# Mutations at an antibody interface with a putative acyltransferase

The target was a putative acyltransferase from Pseudomonadota: MVWSPAKPAPETYLQKAQDRIIFVAEDDSGQIIGYGDLELNGHIDHLYTHPDWVGTGVGTAVYQALEAAARKKGMVLLFVEASESARYLFERQGFHIDNRNDFSINNVPIHNYRMSKQLA

The starting binder was this antibody Fv: VH: EVQLVQSGAEVKKPGESLKISCKGSGYGSSFLVAGWVRQMPGKGLEWMGDILIALNHAYYSEKFKVQVTISADKSISTAYLQWSSLKASDTAMYYCARWTHHDDYYYAYWGQGTLVTVSS VL: DIVMTQTPLSLSVTPGQPASISCRSSQSVVADNGITLLHWYLQKPGQSPQLLIYEASNRFEGVPDRFSGSGSGTDFTLKISRVEAEDVGVYYCMQAVKIPFTFGQGTKVEIK

This is the structural model for those sequences.
């Protein structure tokens, strides 16, 4: 299994996404296999792993790059909205559930969990 | 509410170009991954590709890789499917769909479809 | 590519009776972390597809409990314990473990 460690996203991927930090992981051909972004208030908006790379450590590597960048910027809190399945992933990284969010998409009830981790 | 609204039906001639769209809307939701699915008349569903909207980075089924271009404009939360030269065999219904969460790997929410008819 | 094979391709069911649809994959649809990336969709007449079951056995929110999914590895089943008129349509399984994602051929369910 051959891939690059998580690295800052190149300028061509940012699309004027000012005020956030973006990391990507790439395979040897330059295809994006992992992606994460972190808003300057400590919000993790996305943590994506390419389906062919699920369970290979790519998602963890991207997350850890986001955490390292957050610590370097002096952030004191990370937070995220996690699905049921993603909840365990964030718990393993030291996040705790703060509350459950309930909402609807076209009258279909959906939920997620607000989760957070203190850095300082 | 999160909604996926596709552009309207198209009637085209062989050799013409076409770009159809899928606009996501809804506060508090991330429109990170959109997929395109083809359904030829009387046939089943075929995955064409996905796009990471934020990065304008597409993944293709090899079958469709040279036939279409998948692209996005993050600033208006819109994904596109584009042909440079339509063929009669491109006559089909085209759906866009999205994941509920960036690592869920299933299409929970679907646009209404865009019927493309290509005939002499 | 992973080939998804559904059987039967067509079902005609008396209302209130059970229905069972098989989906078999040409390769395992279990990711390296043990998650089964096998999903079931329903396309009702004239409508877009809708998600029924994700990750082999989890009902999506709002889906009636008469729908259940089971199976592992390469062999999966969708069951409807009591078919109702609103269940008419074409059912598709889909794998999302490896690009390209692939659907089964579809199983058309009709009321007798």
């Amino acid at each position: 299994m051959v891939w690059s460690p998580a690295k800052p996203a190149p300028e061509t991927y940012l699309q004027k996404a000012q005020d956030r930090i973006i990391f990507v992981a790439e395979d040897d051909s330059g295809q994006i296999i992992g992606y994460g972004d972190l808003e300057l208030n400590g919000h993790i908006d996305h943590l994506y792993t390419h389906p062919d790379w699920v369970g290979t450590g790519v998602g963890t590597a991207v997350y850890q790059a986001l955490e390292a960048a957050a610590r370097k910027k002096g952030m004191v809190l990370l937070f995220v909205e996690a699905s049921e399945s993603a909840r365990y992933l964030f718990e393993r990284q030291g996040f705790h559930i703060d509350n459950r969010n309930d909402f609807s998409i076209n009258n279909v009830p959906i939920h997620n969990y607000r989760m957070s981790k203190q850095l300082a | 509410e999160v909604q996926l609204v596709q552009s309207g039906a198209e009637v085209k001639k062989p050799g013409e170009s076409l770009k159809i769209s899928c606009k996501g809307s809804g506060y508090g939701s991330s429109f990170l991954v959109a997929g395109w699915v083809r359904q030829m008349p009387g046939k089943g569903l075929e995955w064409m590709g996905d796009i990471l909207i934020a990065l304008n980075h597409a993944y293709y089924s090899e079958k469709f890789k040279v036939q279409v271009t998948i692209s996005a404009d993050k600033s208006i939360s819109t994904a596109y499917l584009q042909w440079s030269s339509l063929k009669a065999s491109d006559t089909a219904m085209y759906y866009c769909a999205r994941w509920t969460h960036h690592d869920d790997y299933y299409y929970a929410y679907w646009g209404q479809g865009t019927l493309v008819t290509v005939s002499s | 590519d992973i080939v998804m094979t559904q059987t039967p391709l067509s079902l005609s069911v008396t209302p209130g009776q059970p229905a069972s649809i098989s989906c078999r994959s040409s390769q395992s649809v279990v990711a390296d972390n043990g998650i089964t990336l096998l999903h079931w969709y329903l396309q009702k007449p004239g409508q877009s597809p809708q998600l029924l079951i994700y990750e082999a056995s989890n009902r999506f929110e709002g889906v009636p409990d008469r729908f259940s999914g089971s199976g592992s590895g390469t062999d999966f089943t969708l069951k409807i314990s009591r078919v109702e008129a609103e269940d008419v349509g074409v059912y598709y399984c889909m794998q999302a473990v490896k690009i390209p994602f692939t659907f089964g051929q579809g199983t058309k369910v009709e009321i007798k």

The site centered on the target strand carrying H46, L47, Y48 and T49, together with nearby Y35 and the loop from H50 to T56. Numbering runs sequentially along each chain, without an antibody scheme. Every structure and outcome here was computed, and none was confirmed by experiment.

## Heavy-chain L55V/Y105T

The first variant, heavy-chain L55V/Y105T, was predicted to be damaging relative to the start. L55 had rested against target Y13 and Y35, while Y105 had hydrogen-bonded to the target T49 backbone and covered P51 and V54. Shorter side chains might not reach those surfaces, but the variant could not be placed reliably. The start remained the running best.

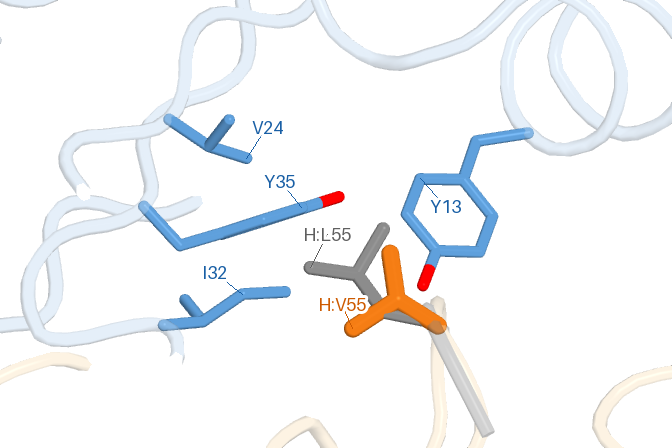
Heavy-chain L55V is shown with the old side chain gray, the new one orange, and target Y13, V24, I32 and Y35 blue. These views use one predicted model apiece and draw its polar contacts as dashes; the text follows the consensus of the predictions, so the two can differ.

## Heavy-chain V33K/Y109N

Heavy-chain V33K/Y109N was predicted to be neutral and was not kept. K33 preserved valine's contact with target Y48 and added a hydrogen bond to it. N109 still met target I105 but lost tyrosine's contact with N106. Gain and loss may have canceled, or both may have mattered little.

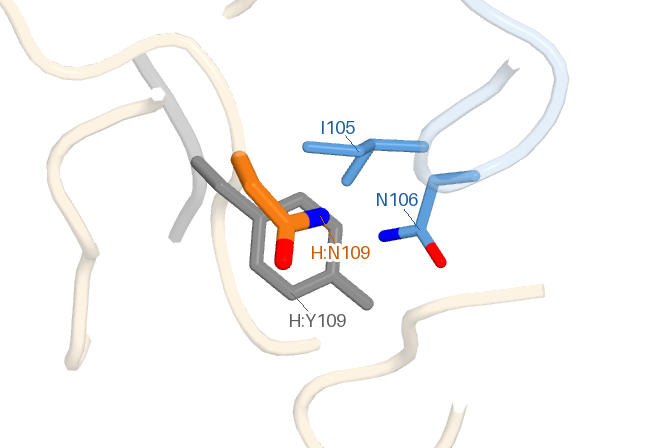
Heavy-chain Y109N appears beside target I105 and N106.

## Heavy-chain A54P

On its own, heavy-chain A54P was predicted to be beneficial, and it entered the running best. Alanine in CDR-H2 had only grazed target Y13 and Y35, whereas proline packed against Y35. Its ring probably offered the tyrosine more nonpolar surface and may have stiffened the loop. Heavy-chain H101 also gained contact with target N112.

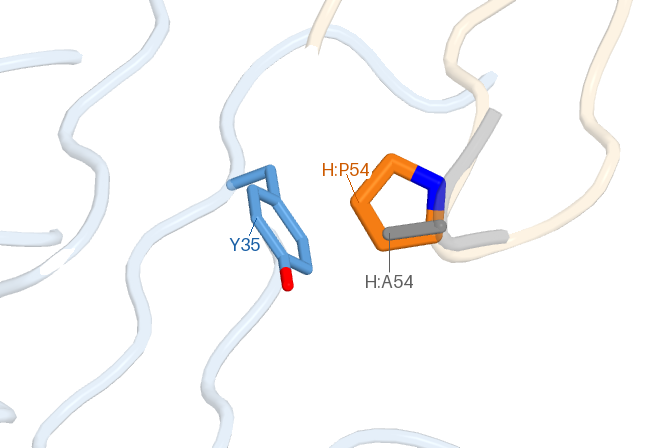
Heavy-chain A54P is drawn with target Y35.

## Heavy-chain H102G and light-chain D32K

Pairing heavy-chain H102G with light-chain D32K was predicted to be tolerated, leaving the running best unchanged. Glycine gave up histidine's packing against target H46 and L47 and its hydrogen bonds to the L47 and E81 backbones. Light-chain K32 reached target M1, G55 and T56, where aspartate had met only G55. That wider contact, or new hydrogen bonds elsewhere, may have compensated.

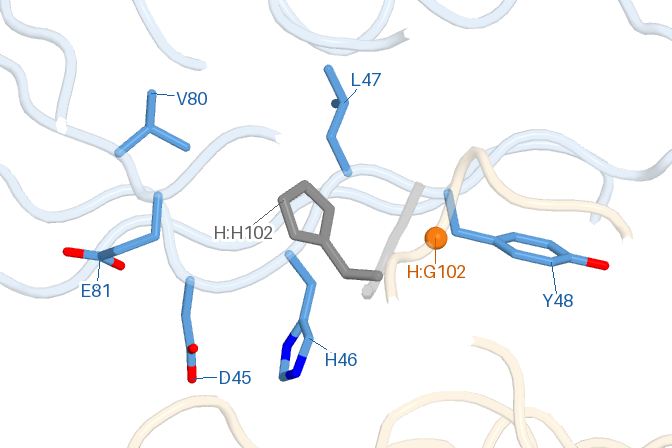
Heavy-chain H102G is shown among target H46, L47, Y48 and E81.

## Heavy-chain L52D and light-chain I99L

Heavy-chain L52D with light-chain I99L was predicted to be strongly deleterious and was dropped. L52 had lain against target Y35 and Y48; light-chain I99 had touched target H50 and bonded to D52 through its own backbone. No dependable arrangement emerged. Burying a charge between aromatic rings was a plausible cause, although neither mutation was tested alone.

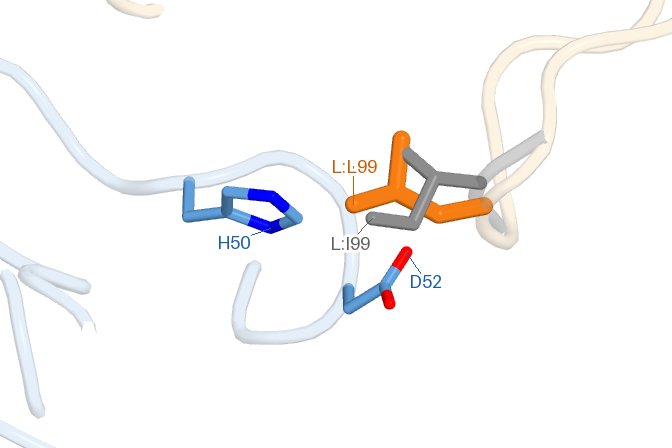
Light-chain I99L, laid onto the earlier design's pose, appears with target H50 and D52.

## Heavy-chain D104I and light-chain K98E

The combination of heavy-chain D104I and light-chain K98E was predicted to be severely damaging, so the running best stood. D104 had merely brushed target S83, as K98 had target D52. The variant had no reliably modeled position, and those faint original contacts did not explain so large a loss.

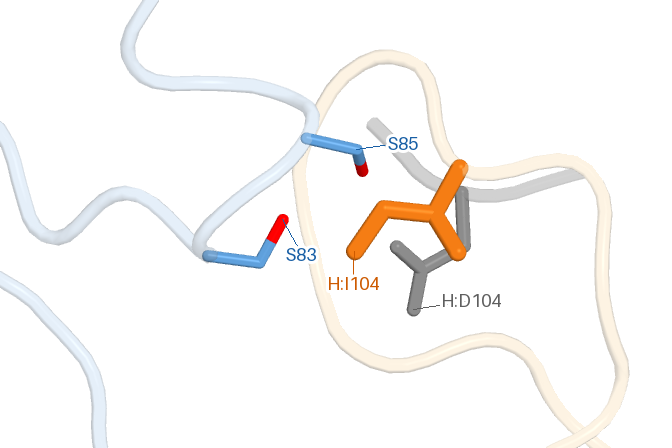
Heavy-chain D104I is drawn with target S83 and S85.

## Heavy-chain Y105S and light-chain E61N

Heavy-chain Y105S plus light-chain E61N was predicted to be deleterious and was set aside. Serine lost tyrosine's hold on target T49 and V54 and scarcely reached P51. Light-chain N61 bonded to the target P109 backbone but surrendered glutamate's contacts with I110 and H111. Lost reach at either position could have been responsible.

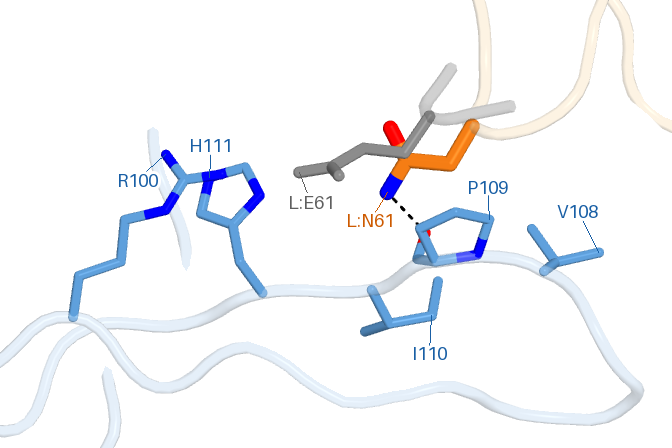
Light-chain E61N appears near target P109, I110 and H111.

## Heavy-chain D104H

The single mutation heavy-chain D104H was predicted to be damaging and was not retained. Where aspartate had hardly touched the target, histidine packed against and hydrogen-bonded to target S83 and S85. Elsewhere, however, heavy-chain E1 lost its bond to target N106, and heavy-chain H101 left target N112. Accommodating the ring, or removing the negative charge, may have cost more than the new contacts returned.

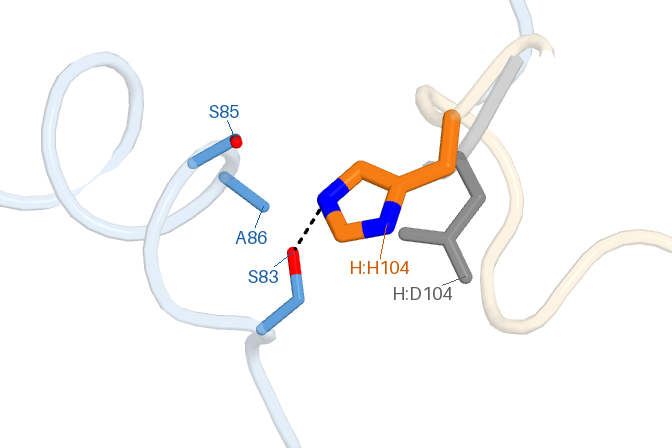
Heavy-chain D104H is shown beside target S83, S85 and A86.

## Heavy-chain Y59A/Y105R

Heavy-chain Y59A/Y105R was predicted to be highly deleterious and was discarded. Y59 had contacted target Q31 and H50 and bonded to the I32 backbone, while Y105 had spanned target T49, P51 and V54. The new complex was too uncertain to interpret. Presumably alanine and arginine could not reproduce the tyrosines' combination of flat packing surface and well-placed hydrogen bonds.

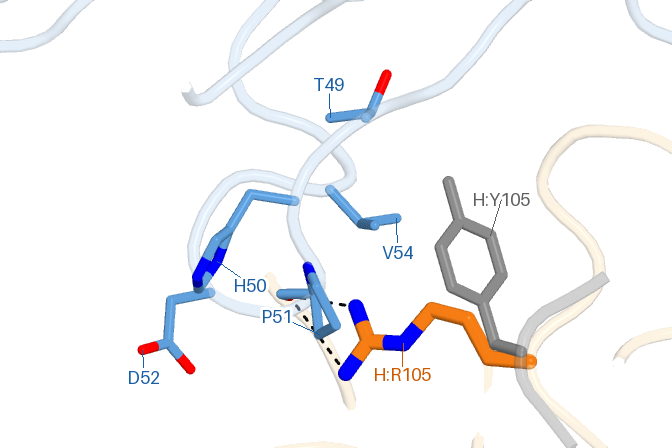
Heavy-chain Y105R is drawn with target T49, P51 and V54.

## Heavy-chain H57Y and light-chain D32K

Together, heavy-chain H57Y and light-chain D32K were predicted to be advantageous, and both were carried forward. Y57 kept histidine's contacts with target Q31 and I32, including the backbone hydrogen bond. Light-chain K32 extended from target G55 to T56. The larger ring or the longer lysine may have improved the fit, but no variant isolated either.

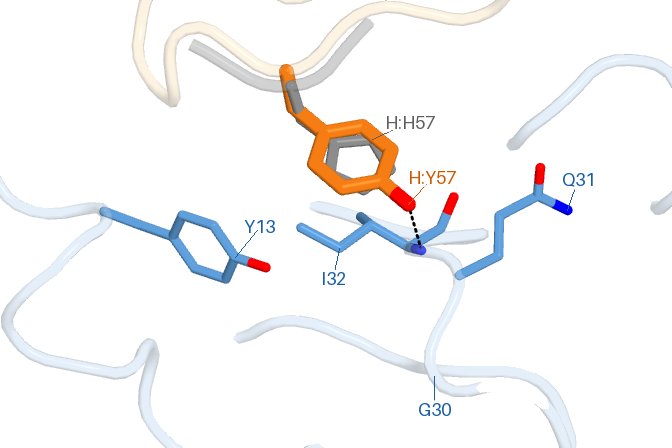
Heavy-chain H57Y appears with target Y13, G30, Q31 and I32.

## Heavy-chain Y109H

Heavy-chain Y109H was predicted to be neutral, and the running best kept its tyrosine. Either ring leaned on target I105, while hydrogen bonds elsewhere came and went. Asparagine had preserved that same contact, suggesting an undemanding position.

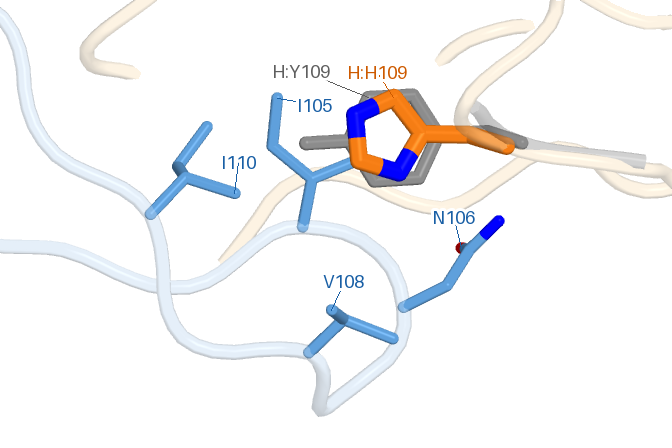
Heavy-chain Y109H is shown near target I105, N106, V108 and I110.

## Heavy-chain H102S and light-chain I99Y

The variant with heavy-chain H102S and light-chain I99Y was predicted to be beneficial and became the running best. Serine traded contact with target H46 for Y48 and bonded to the L47 backbone. Light-chain Y99 retained isoleucine's contacts with target H50, P51 and D52. An aromatic face may have suited the histidine and proline rings, though the credit could not be divided.

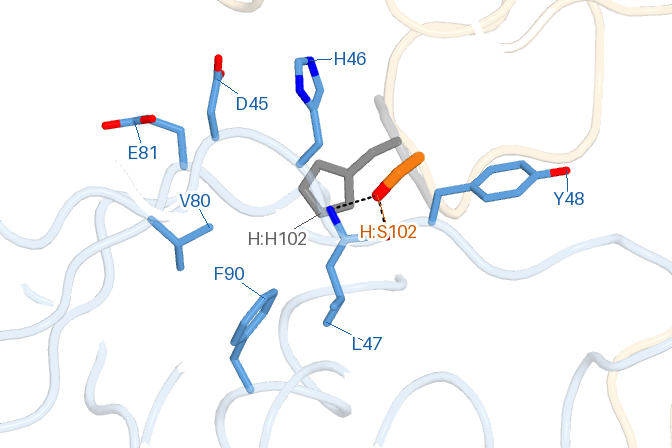
Heavy-chain H102S is drawn among target H46, L47, Y48 and E81.

## Heavy-chain Y59G/W99M

Heavy-chain Y59G/W99M was predicted to be damaging and went no further. Y59 had engaged target Q31, I32, Y48 and H50, and W99 had also pressed against Y48. Neither replacement maintained contact with the target. Removing the aromatic surroundings of Y48 probably contributed to the loss.

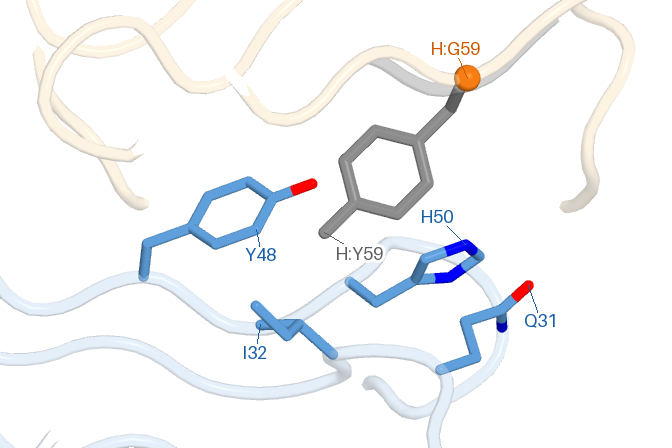
Heavy-chain Y59G appears beside target Q31, I32, Y48 and H50.

## Heavy-chain G28F/S102H

Heavy-chain G28F/S102H was predicted to be advantageous and was adopted. Glycine had made no lasting contact, whereas F28 reached the hydrophobic target residues F103 and I110. Serine had packed against target L47 and Y48; the restored H102 nestled among I44, H46, L47 and F90, bonding to the L47 and E81 backbones. Added packing at either position could have explained the gain.

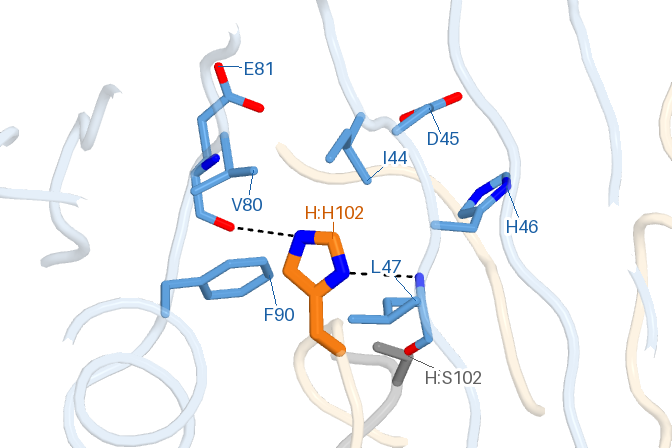
Heavy-chain S102H is shown with target I44, H46, L47, E81 and F90.

## What the predictions favored

The overall best design carried heavy-chain G28F/A54P/H57Y and light-chain D32K/I99Y. Its confidently modeled interface was predicted to be far better than the start's.

Its sequence was: VH: EVQLVQSGAEVKKPGESLKISCKGSGYFSSFLVAGWVRQMPGKGLEWMGDILIPLNYAYYSEKFKVQVTISADKSISTAYLQWSSLKASDTAMYYCARWTHHDDYYYAYWGQGTLVTVSS VL: DIVMTQTPLSLSVTPGQPASISCRSSQSVVAKNGITLLHWYLQKPGQSPQLLIYEASNRFEGVPDRFSGSGSGTDFTLKISRVEAEDVGVYYCMQAVKYPFTFGQGTKVEIK

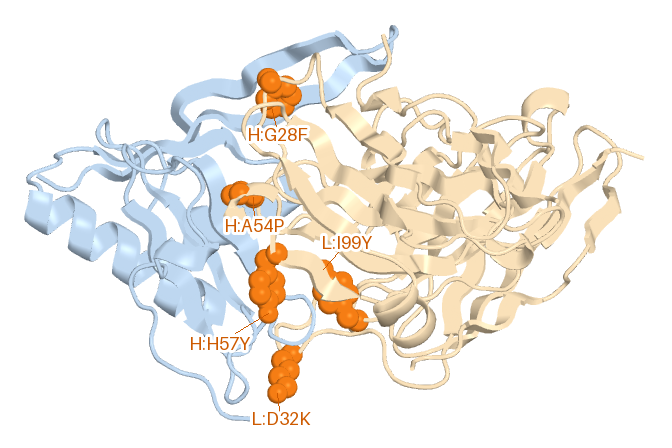
The whole final complex shows the target in pale blue, the binder in pale orange, and side chains differing from the start as orange spheres.

The predictions favored nonpolar and aromatic side chains around target Y35 and Y48, supplied by heavy-chain L52, P54, L55 and W99. They also favored rings that combined packing with hydrogen bonds to the target backbone: heavy-chain Y57 and Y59 at I32, and heavy-chain Y105 at T49. The preferred combinations placed heavy-chain F28 on target F103 and I110, light-chain Y99 on target H50 and P51, and light-chain K32 along target G55 and T56. Among the retained mutations, only A54P was assessed alone.

Heavy-chain positions 102 and 109 appeared more permissive. The predictions argued against replacing heavy-chain D104 with histidine and, on evidence from paired mutations, against removing the tyrosines at heavy-chain 59 and 105, putting aspartate at heavy-chain 52, or combining heavy-chain D104I with light-chain K98E.